Helices that expose leucine, isoleucine and valine among charged and polar neighbours pose a double chemical problem: a binder must cover the nonpolar side chains closely while replacing the hydrogen bonds that the polar groups lose when water is displaced. The largely helical site considered here belongs to a bacterial ATP-cone domain-containing protein, and the binder is a nanobody. All structures and effects described below come from computation, and none has been measured by experiment.

Target sequence: MDQGVQVKKRDDGTLQPFDRNKVYNSLTAAGVMSNEAECLTVLMEHWVTRNAQSQVVKSSDIRGILIELLKILNPQVATVFESYKKP

Starting nanobody: EVQLVESGGGLVQPGGSLRLSCAASGRTDDIDVMGWFRQAPGQEREFVALILLDDDVTDYSDSAKGRFTISRDNAKNTVYLQMNSLKPEDTGVYFCAAMKLSRHLVDYWGQGTQVTVSS

Predicted structure:
Amino acid sequence: MDQGVQVKKRDDGTLQPFDRNKVYNSLTAAGVMSNEAECLTVLMEHWVTRNAQSQVVKSSDIRGILIELLKILNPQVATVFESYKKP
Amino acid sequence: EVQLVESGGGLVQPGGSLRLSCAASGRTDDIDVMGWFRQAPGQEREFVALILLDDDVTDYSDSAKGRFTISRDNAKNTVYLQMNSLKPEDTGVYFCAAMKLSRHLVDYWGQGTQVTVSS
């Protein structure tokens, strides 16, 4: 079965499959409306496919691109999303 | 380096149809995605539809599904939004957008075209 693009976690370097639902849910939790969250999730999926190196992408790069997309589309939520820190 | 020009907006009765066009010019060969967003007075800009230019994959907002269709003309770098069964809540300025999905995002926006759905 195709494993798809893997995300390299910043904290411990482990690999996890890219999961669009985690992207979508983080956006809605940050206050992004569902229609815009879906748009951003689709864009992120495509970005990941085009920019993964040997099918790996860093989680920090995903977060960085999501922040850039939000700054373009919804700057107020971008500020909230930037302040989120993983416990 | 990319310019987007929308056309096709106007006044239409509820239940009517409009077709929006967005012509892209300049260095358009780097563009990965084009789409439509809309903004009503006093509201945030919201996603309507997008199309990925390498494989023609499309996505729609919940409000657009079943009523709107995004398409494109490869030869002209033109994207269309066919809007059917229009409702007053579809009223707003419709913006064409284009984006390069590189490690540094580049976005381009048109000036918008007004769509008014009023009885």

Residues are numbered sequentially along each chain, without an antibody numbering scheme. In the starting model, the nanobody's CDR1 and CDR2 lie along the target helix bearing Cys39, Val42, Leu43, His46 and Arg50. CDR3 reaches from target Trp47 and Asn51 across to Ile65, Glu68, Leu69 and Ile72, while framework aromatics meet Cys39 and Leu73. Each trial edits the running best, initially this starting design, and is compared with it.

The first trial, S102G, removes the side chain of a CDR3 serine whose backbone hydrogen-bonds to target Trp47. Predicted affinity is essentially unchanged, and the edit is not kept. Glycine makes the same bond, which suggests that the main chain does the work here.

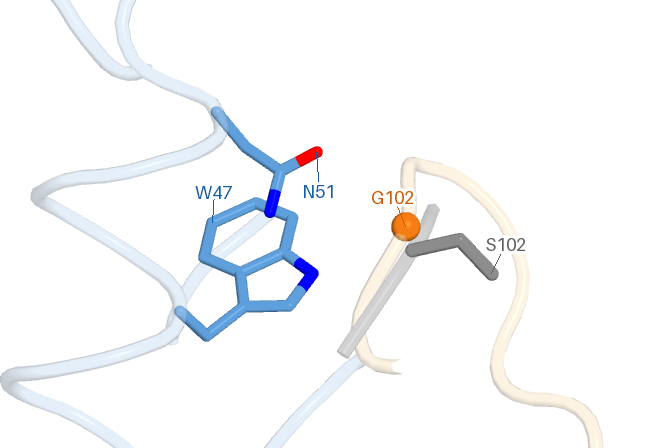
S102G is shown beside target Trp47 and Asn51, with the old side chain in gray, the new one in orange and target residues in blue. Here and below, any dashes link polar atoms that lie close in one sampled model; the text counts only contacts that most of the models share.

V57L lengthens a CDR2 valine that has no consistent contact with the target. The variant performs on a par with the starting design in silico, so valine stays. Leucine only grazes target Val42, probably burying too little surface to matter in this pose.

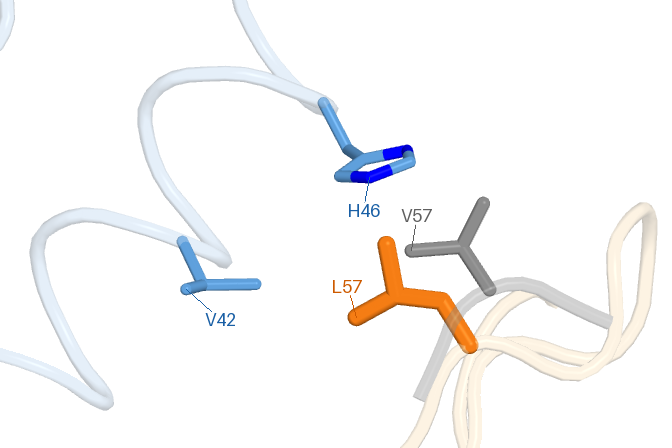
Position 57 is shown for V57L, with target Val42 and His46.

S102P places proline at the serine whose backbone bonds to target Trp47. This edit is expected to hurt and is discarded. The variant cannot be placed on the target with confidence, so its contacts are unknown. Proline lacks an amide hydrogen and restricts backbone rotation, either of which could disturb a loop geometry that serine and glycine both permit.

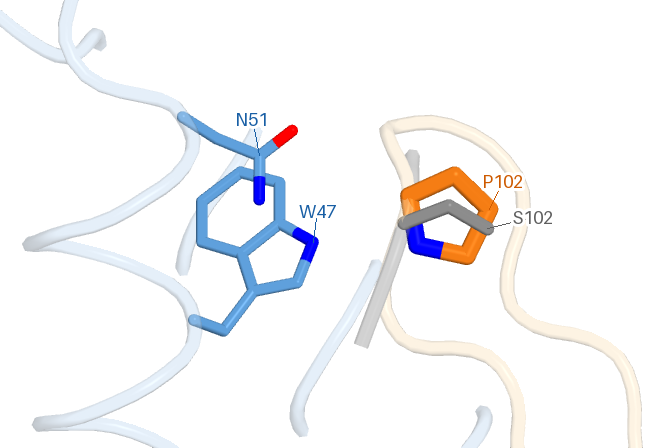
The S102P site appears with target Trp47 and Asn51.

In CDR3, M99I replaces a methionine resting against target Leu69 and Ile72. Predicted affinity is higher, and the variant becomes the running best. Ile99 retains only the Ile72 contact, but binder Phe37 now reaches Ile72, Phe47 reaches Leu73, and Leu52 reaches Leu43. The shorter, less flexible side chain may let the surrounding hydrophobic residues settle more closely onto the target.

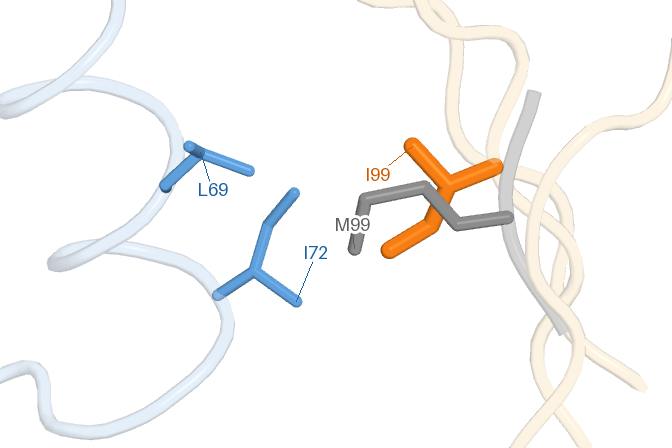
M99I is drawn alongside target Leu69 and Ile72.

D32Y exchanges a CDR1 aspartate that lies against target Arg50 and forms a salt bridge with it. The variant underperforms in silico by a wide margin and is dropped. Tyrosine contacts target Leu43 and His46, hydrogen-bonding to the latter, but the salt bridge is gone. In CDR3, Leu101 and Arg103 lose their contacts with target Asn51, and Arg103 its salt bridge to Asp61. The new aromatic packing apparently cannot repay these polar losses.

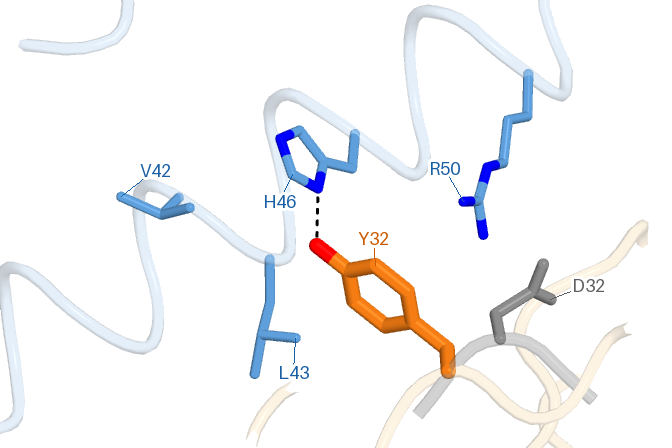
This view of D32Y includes target Val42, Leu43, His46 and Arg50.

S102G is next tried with Ile99 in place, where the serine backbone still bonds to target Trp47. The edit is expected neither to help nor to hurt, and serine is retained. The bond survives, while nearby packing reverts toward the starting arrangement, with binder Phe47 moving from target Leu73 back to Cys39. Again the hydroxyl seems dispensable.

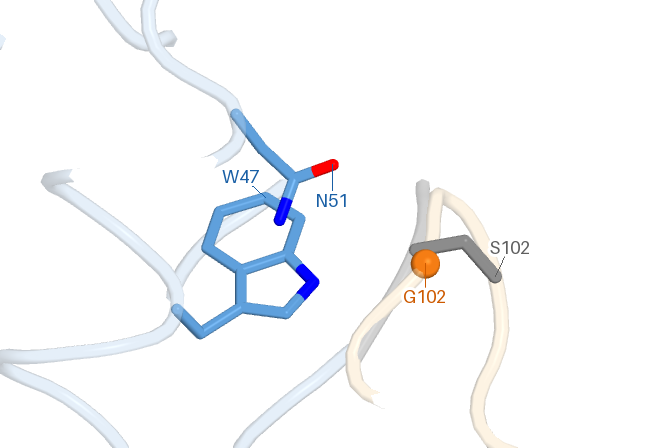
S102G is shown in the Ile99 background, near target Trp47 and Asn51.

V57L is also revisited in this background, in which the valine lightly brushes target Val42. Predicted affinity is much higher, making V57L/M99I the running best. Leu57 packs against Val42, binder Leu52 gains contacts with Cys39 and Val42, and the Thr58 backbone hydrogen-bonds to target Asn35. These gains come despite the loss of a salt bridge between binder Asp54 and target Arg50. Since the same edit was neutral earlier, Ile99 probably positions CDR2 so that the longer side chain can complete a hydrophobic cluster. The value of an edit can thus depend on a residue in another loop.

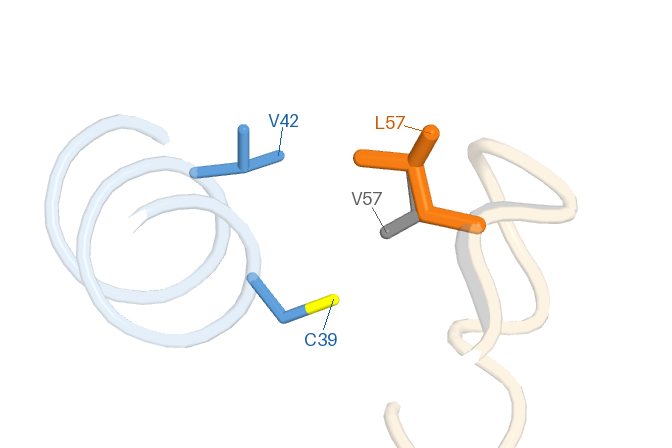
V57L is shown with target Cys39 and Val42, the old binder laid onto the new pose.

D107G removes a CDR3 aspartate side chain that leans on target Ile72. The change is expected to hurt, and it is not carried forward. Glycine scarcely reaches Ile72 and the binder shifts, with Phe37 leaving Ile72, and Phe47 and Leu50 leaving Leu73, although contacts form on the other helix. The aspartate may act as a support, through its packing or by limiting the flexibility of the loop.

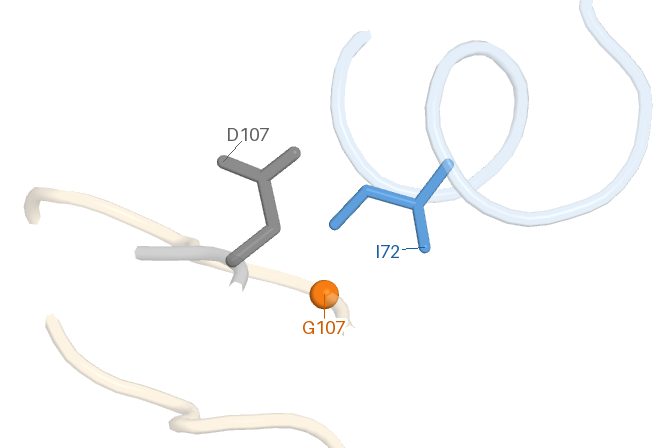
The D107G position is pictured next to target Ile72.

L105W enlarges a CDR3 leucine that touches target Glu68, Leu69 and Ile72 and makes a backbone hydrogen bond to Glu68. Predicted affinity is far lower, so leucine remains. Tryptophan touches the same residues but lacks the hydrogen bond. The contacts alone hardly explain so large a drop, although the rigid double ring may be difficult to accommodate.

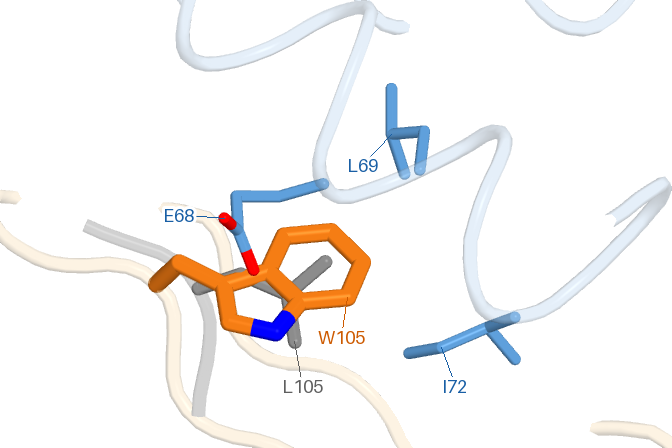
L105W is displayed with target Glu68, Leu69 and Ile72.

In CDR2, D54F replaces an aspartate that now only skims target His46 and Arg50. The variant matches the running best in silico and is not adopted. Phenylalanine lies against target Val42, Leu43 and His46, while the hydrogen bond to His46 passes from binder Asp55 to Asp32. The ring may add little because neighbouring residues already cover this patch.

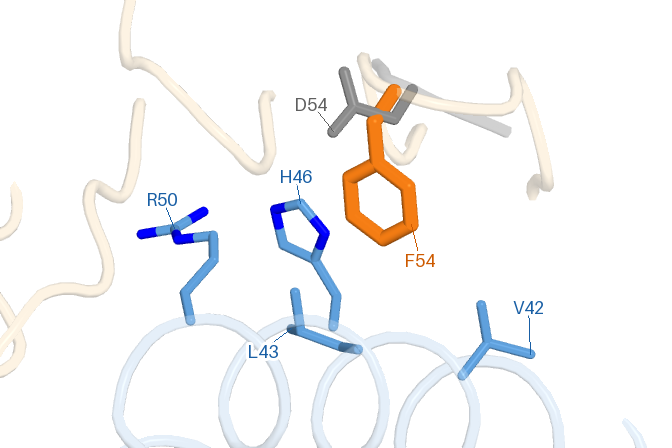
Target Val42, Leu43, His46 and Arg50 accompany this close-up of D54F.

V33A trims a CDR1 valine in contact with target Leu43. No appreciable change in affinity is predicted, and valine is kept. Alanine has no lasting contact with the target, and hydrogen bonds rearrange, with those to target Asn35 lost and others to Glu36 and Asn51 gained. The valine contact may be redundant, since binder Leu52 and Leu101 also cover Leu43 in the running best.

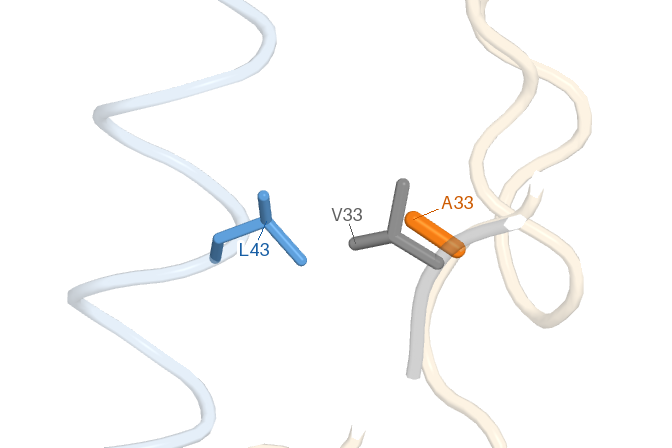
V33A is drawn with target Leu43.

H104Y alters a CDR3 histidine in glancing contact with target Ile65 and Glu68. The edit is expected to hurt considerably and is set aside. Tyrosine finds no stable partner on the target. Binder Leu101 and Arg103 gain backbone bonds to Asn51, but Leu101 leaves Leu43, Leu52 leaves Cys39, and the Thr58 bond to Asn35 disappears. The effect therefore seems indirect, perhaps a change in CDR3 shape that unseats CDR2.

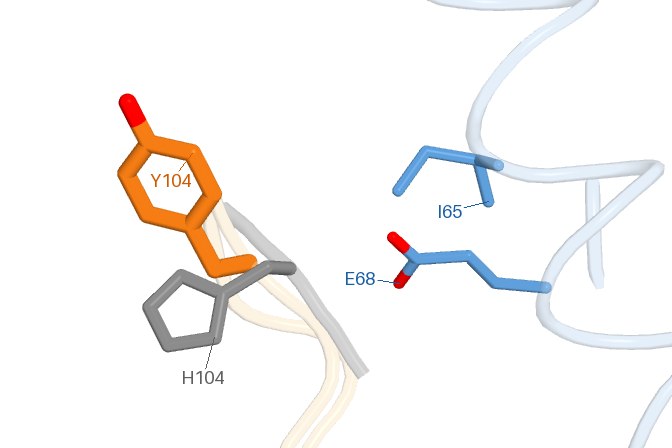
The close-up of H104Y includes target Ile65 and Glu68.

L52F introduces an aromatic ring in place of the CDR2 leucine that covers target Cys39, Val42 and Leu43. This variant greatly underperforms the running best in silico and is rejected. Phenylalanine trades Cys39 for His46, and the binder moves: Leu57 loses Val42, Phe37 loses Ile72, and Leu50 loses Leu73. The ring is probably too bulky for this closely fitted cluster.

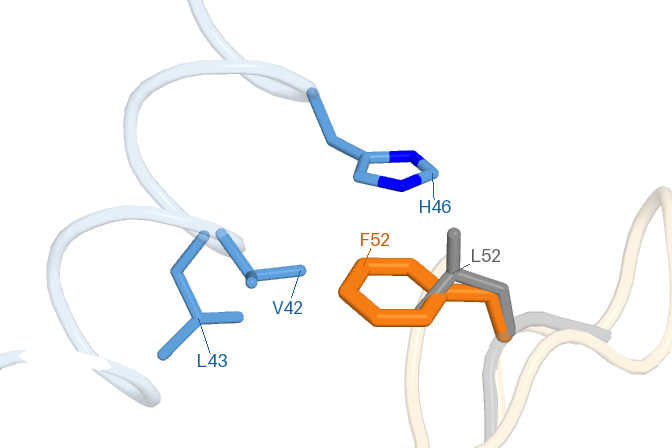
L52F appears with target Val42, Leu43 and His46, the old binder superimposed on the new pose.

L105A shortens the leucine that spans target Glu68, Leu69 and Ile72. Predicted affinity holds about level, leaving the running best as it is. Alanine gives up Ile72 but keeps the other contacts and the backbone bond to Glu68. Some framework packing is lost, while binder Ile99 reaches Leu73, Leu101 reaches Ile65, and His104 hydrogen-bonds to Glu68. Neighbouring residues appear able to compensate for the smaller side chain.

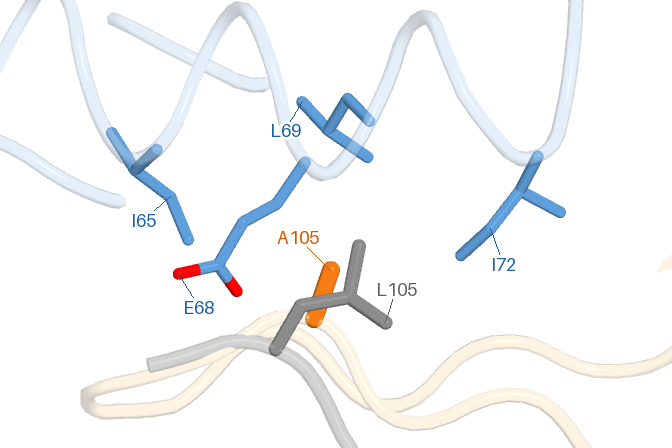
L105A is shown among target Ile65, Glu68, Leu69 and Ile72.

T58N changes a CDR2 threonine that bonds to target Asn35 through its backbone. The edit is expected to be neutral and is not retained. Asparagine preserves the bond, as is reasonable for an interaction that does not use the side chain.

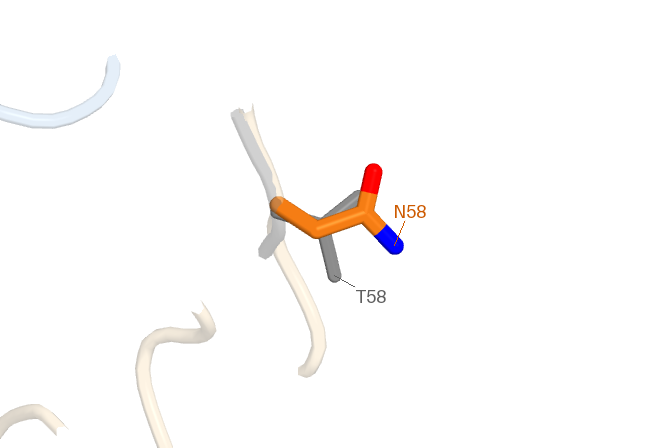
T58N is shown alone, with no target residue close enough to be drawn.

L105Y puts tyrosine at the leucine contacting target Glu68, Leu69 and Ile72. In silico the variant is comparable to the running best, which stands. Tyrosine keeps its packing against Glu68 and Leu69 but loses Ile72 and the backbone bond, while binder Ile99 and Leu101 gain contacts. Loss of that bond is therefore unlikely to account by itself for the tryptophan result. The position seems to accept a range of sizes, up to a single ring.

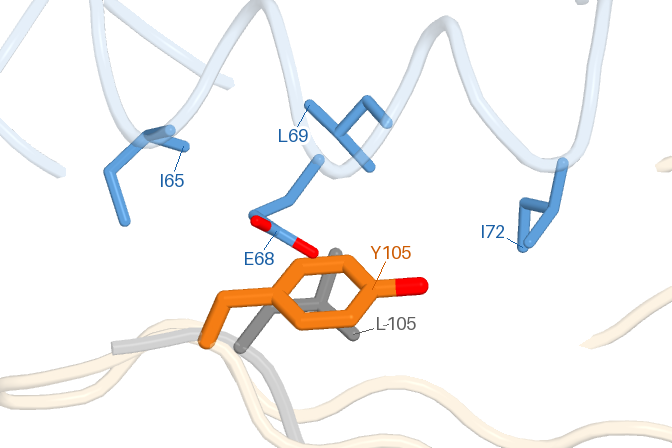
Target Ile65, Glu68, Leu69 and Ile72 are drawn with L105Y.

L101I substitutes an isomer for the CDR3 leucine that bridges target Leu43 and Leu69 and bonds to Arg50 through its backbone. Predicted affinity is similar, and leucine stays. Isoleucine keeps these interactions and also touches target Trp47 and Ile65. Either branched side chain seems to fill the space adequately, so the extra contacts bring no evident gain.

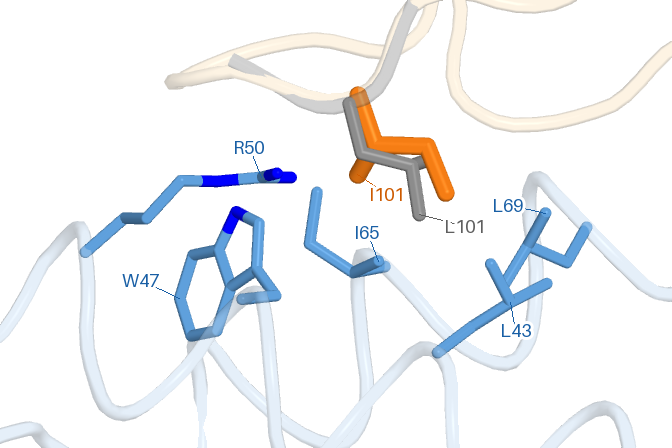
L101I is pictured with target Leu43, Trp47, Arg50, Ile65 and Leu69.

D54S removes the charge from the aspartate that lies at the fringe of target His46 and Arg50. The edit is expected to make little difference and is not kept. Serine hydrogen-bonds to His46, perhaps merely replacing a bond to water. With aspartate, phenylalanine and serine all performing alike, this position appears permissive in the current pose.

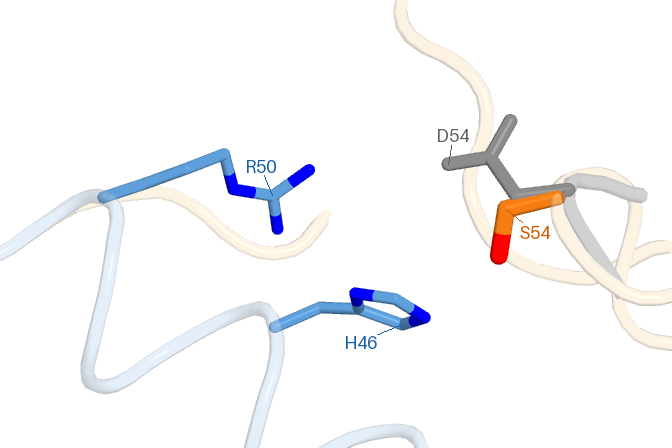
D54S is shown next to target His46 and Arg50.

The best design overall is V57L/M99I, which has a confidently modelled interface and a predicted affinity far higher than that of the starting nanobody.

Final sequence: EVQLVESGGGLVQPGGSLRLSCAASGRTDDIDVMGWFRQAPGQEREFVALILLDDDLTDYSDSAKGRFTISRDNAKNTVYLQMNSLKPEDTGVYFCAAIKLSRHLVDYWGQGTQVTVSS

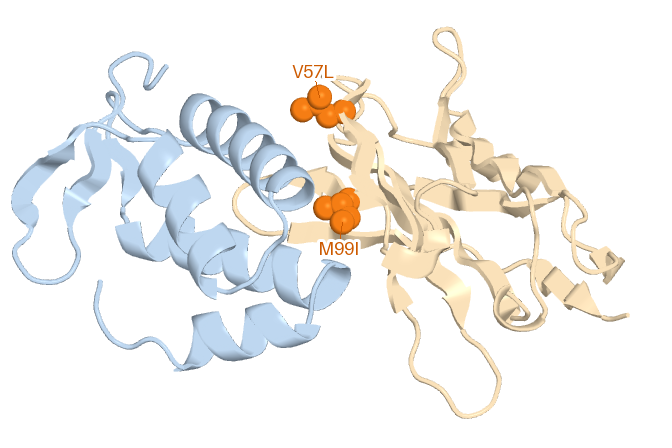
The whole final complex is shown with the target in pale blue, the binder in pale orange and the side chains that differ from the start as orange spheres.

For this target, the predictions favor closely fitted aliphatic side chains over two adjoining hydrophobic patches. Binder Leu52 and Leu57 cover the patch formed by target Cys39, Val42 and Leu43, with Leu57 helping only once Ile99 is present. Ile99 and Asp107 rest on target Ile72, and the framework residues Phe37, Phe47, Leu50 and Trp109, which were not varied, complete the cover of Ile72 and Leu73. Leucine or isoleucine at binder position 101 links the two patches. Among polar features, the models favor an aspartate at position 32 facing target Arg50, and they retain backbone hydrogen bonds from positions 58 and 102 to target Asn35 and Trp47.

Binder positions 33, 54 and 58 tolerate the substitutions tried, and position 105 accepts alanine, leucine or tyrosine. The predictions argue against proline at 102, glycine at 107, tryptophan at 105, and the aromatic replacements tried at 32, 52 and 104. No added aromatic ring improves predicted affinity, so the models favor modest adjustments of aliphatic shape that keep the binder seated on both patches at once.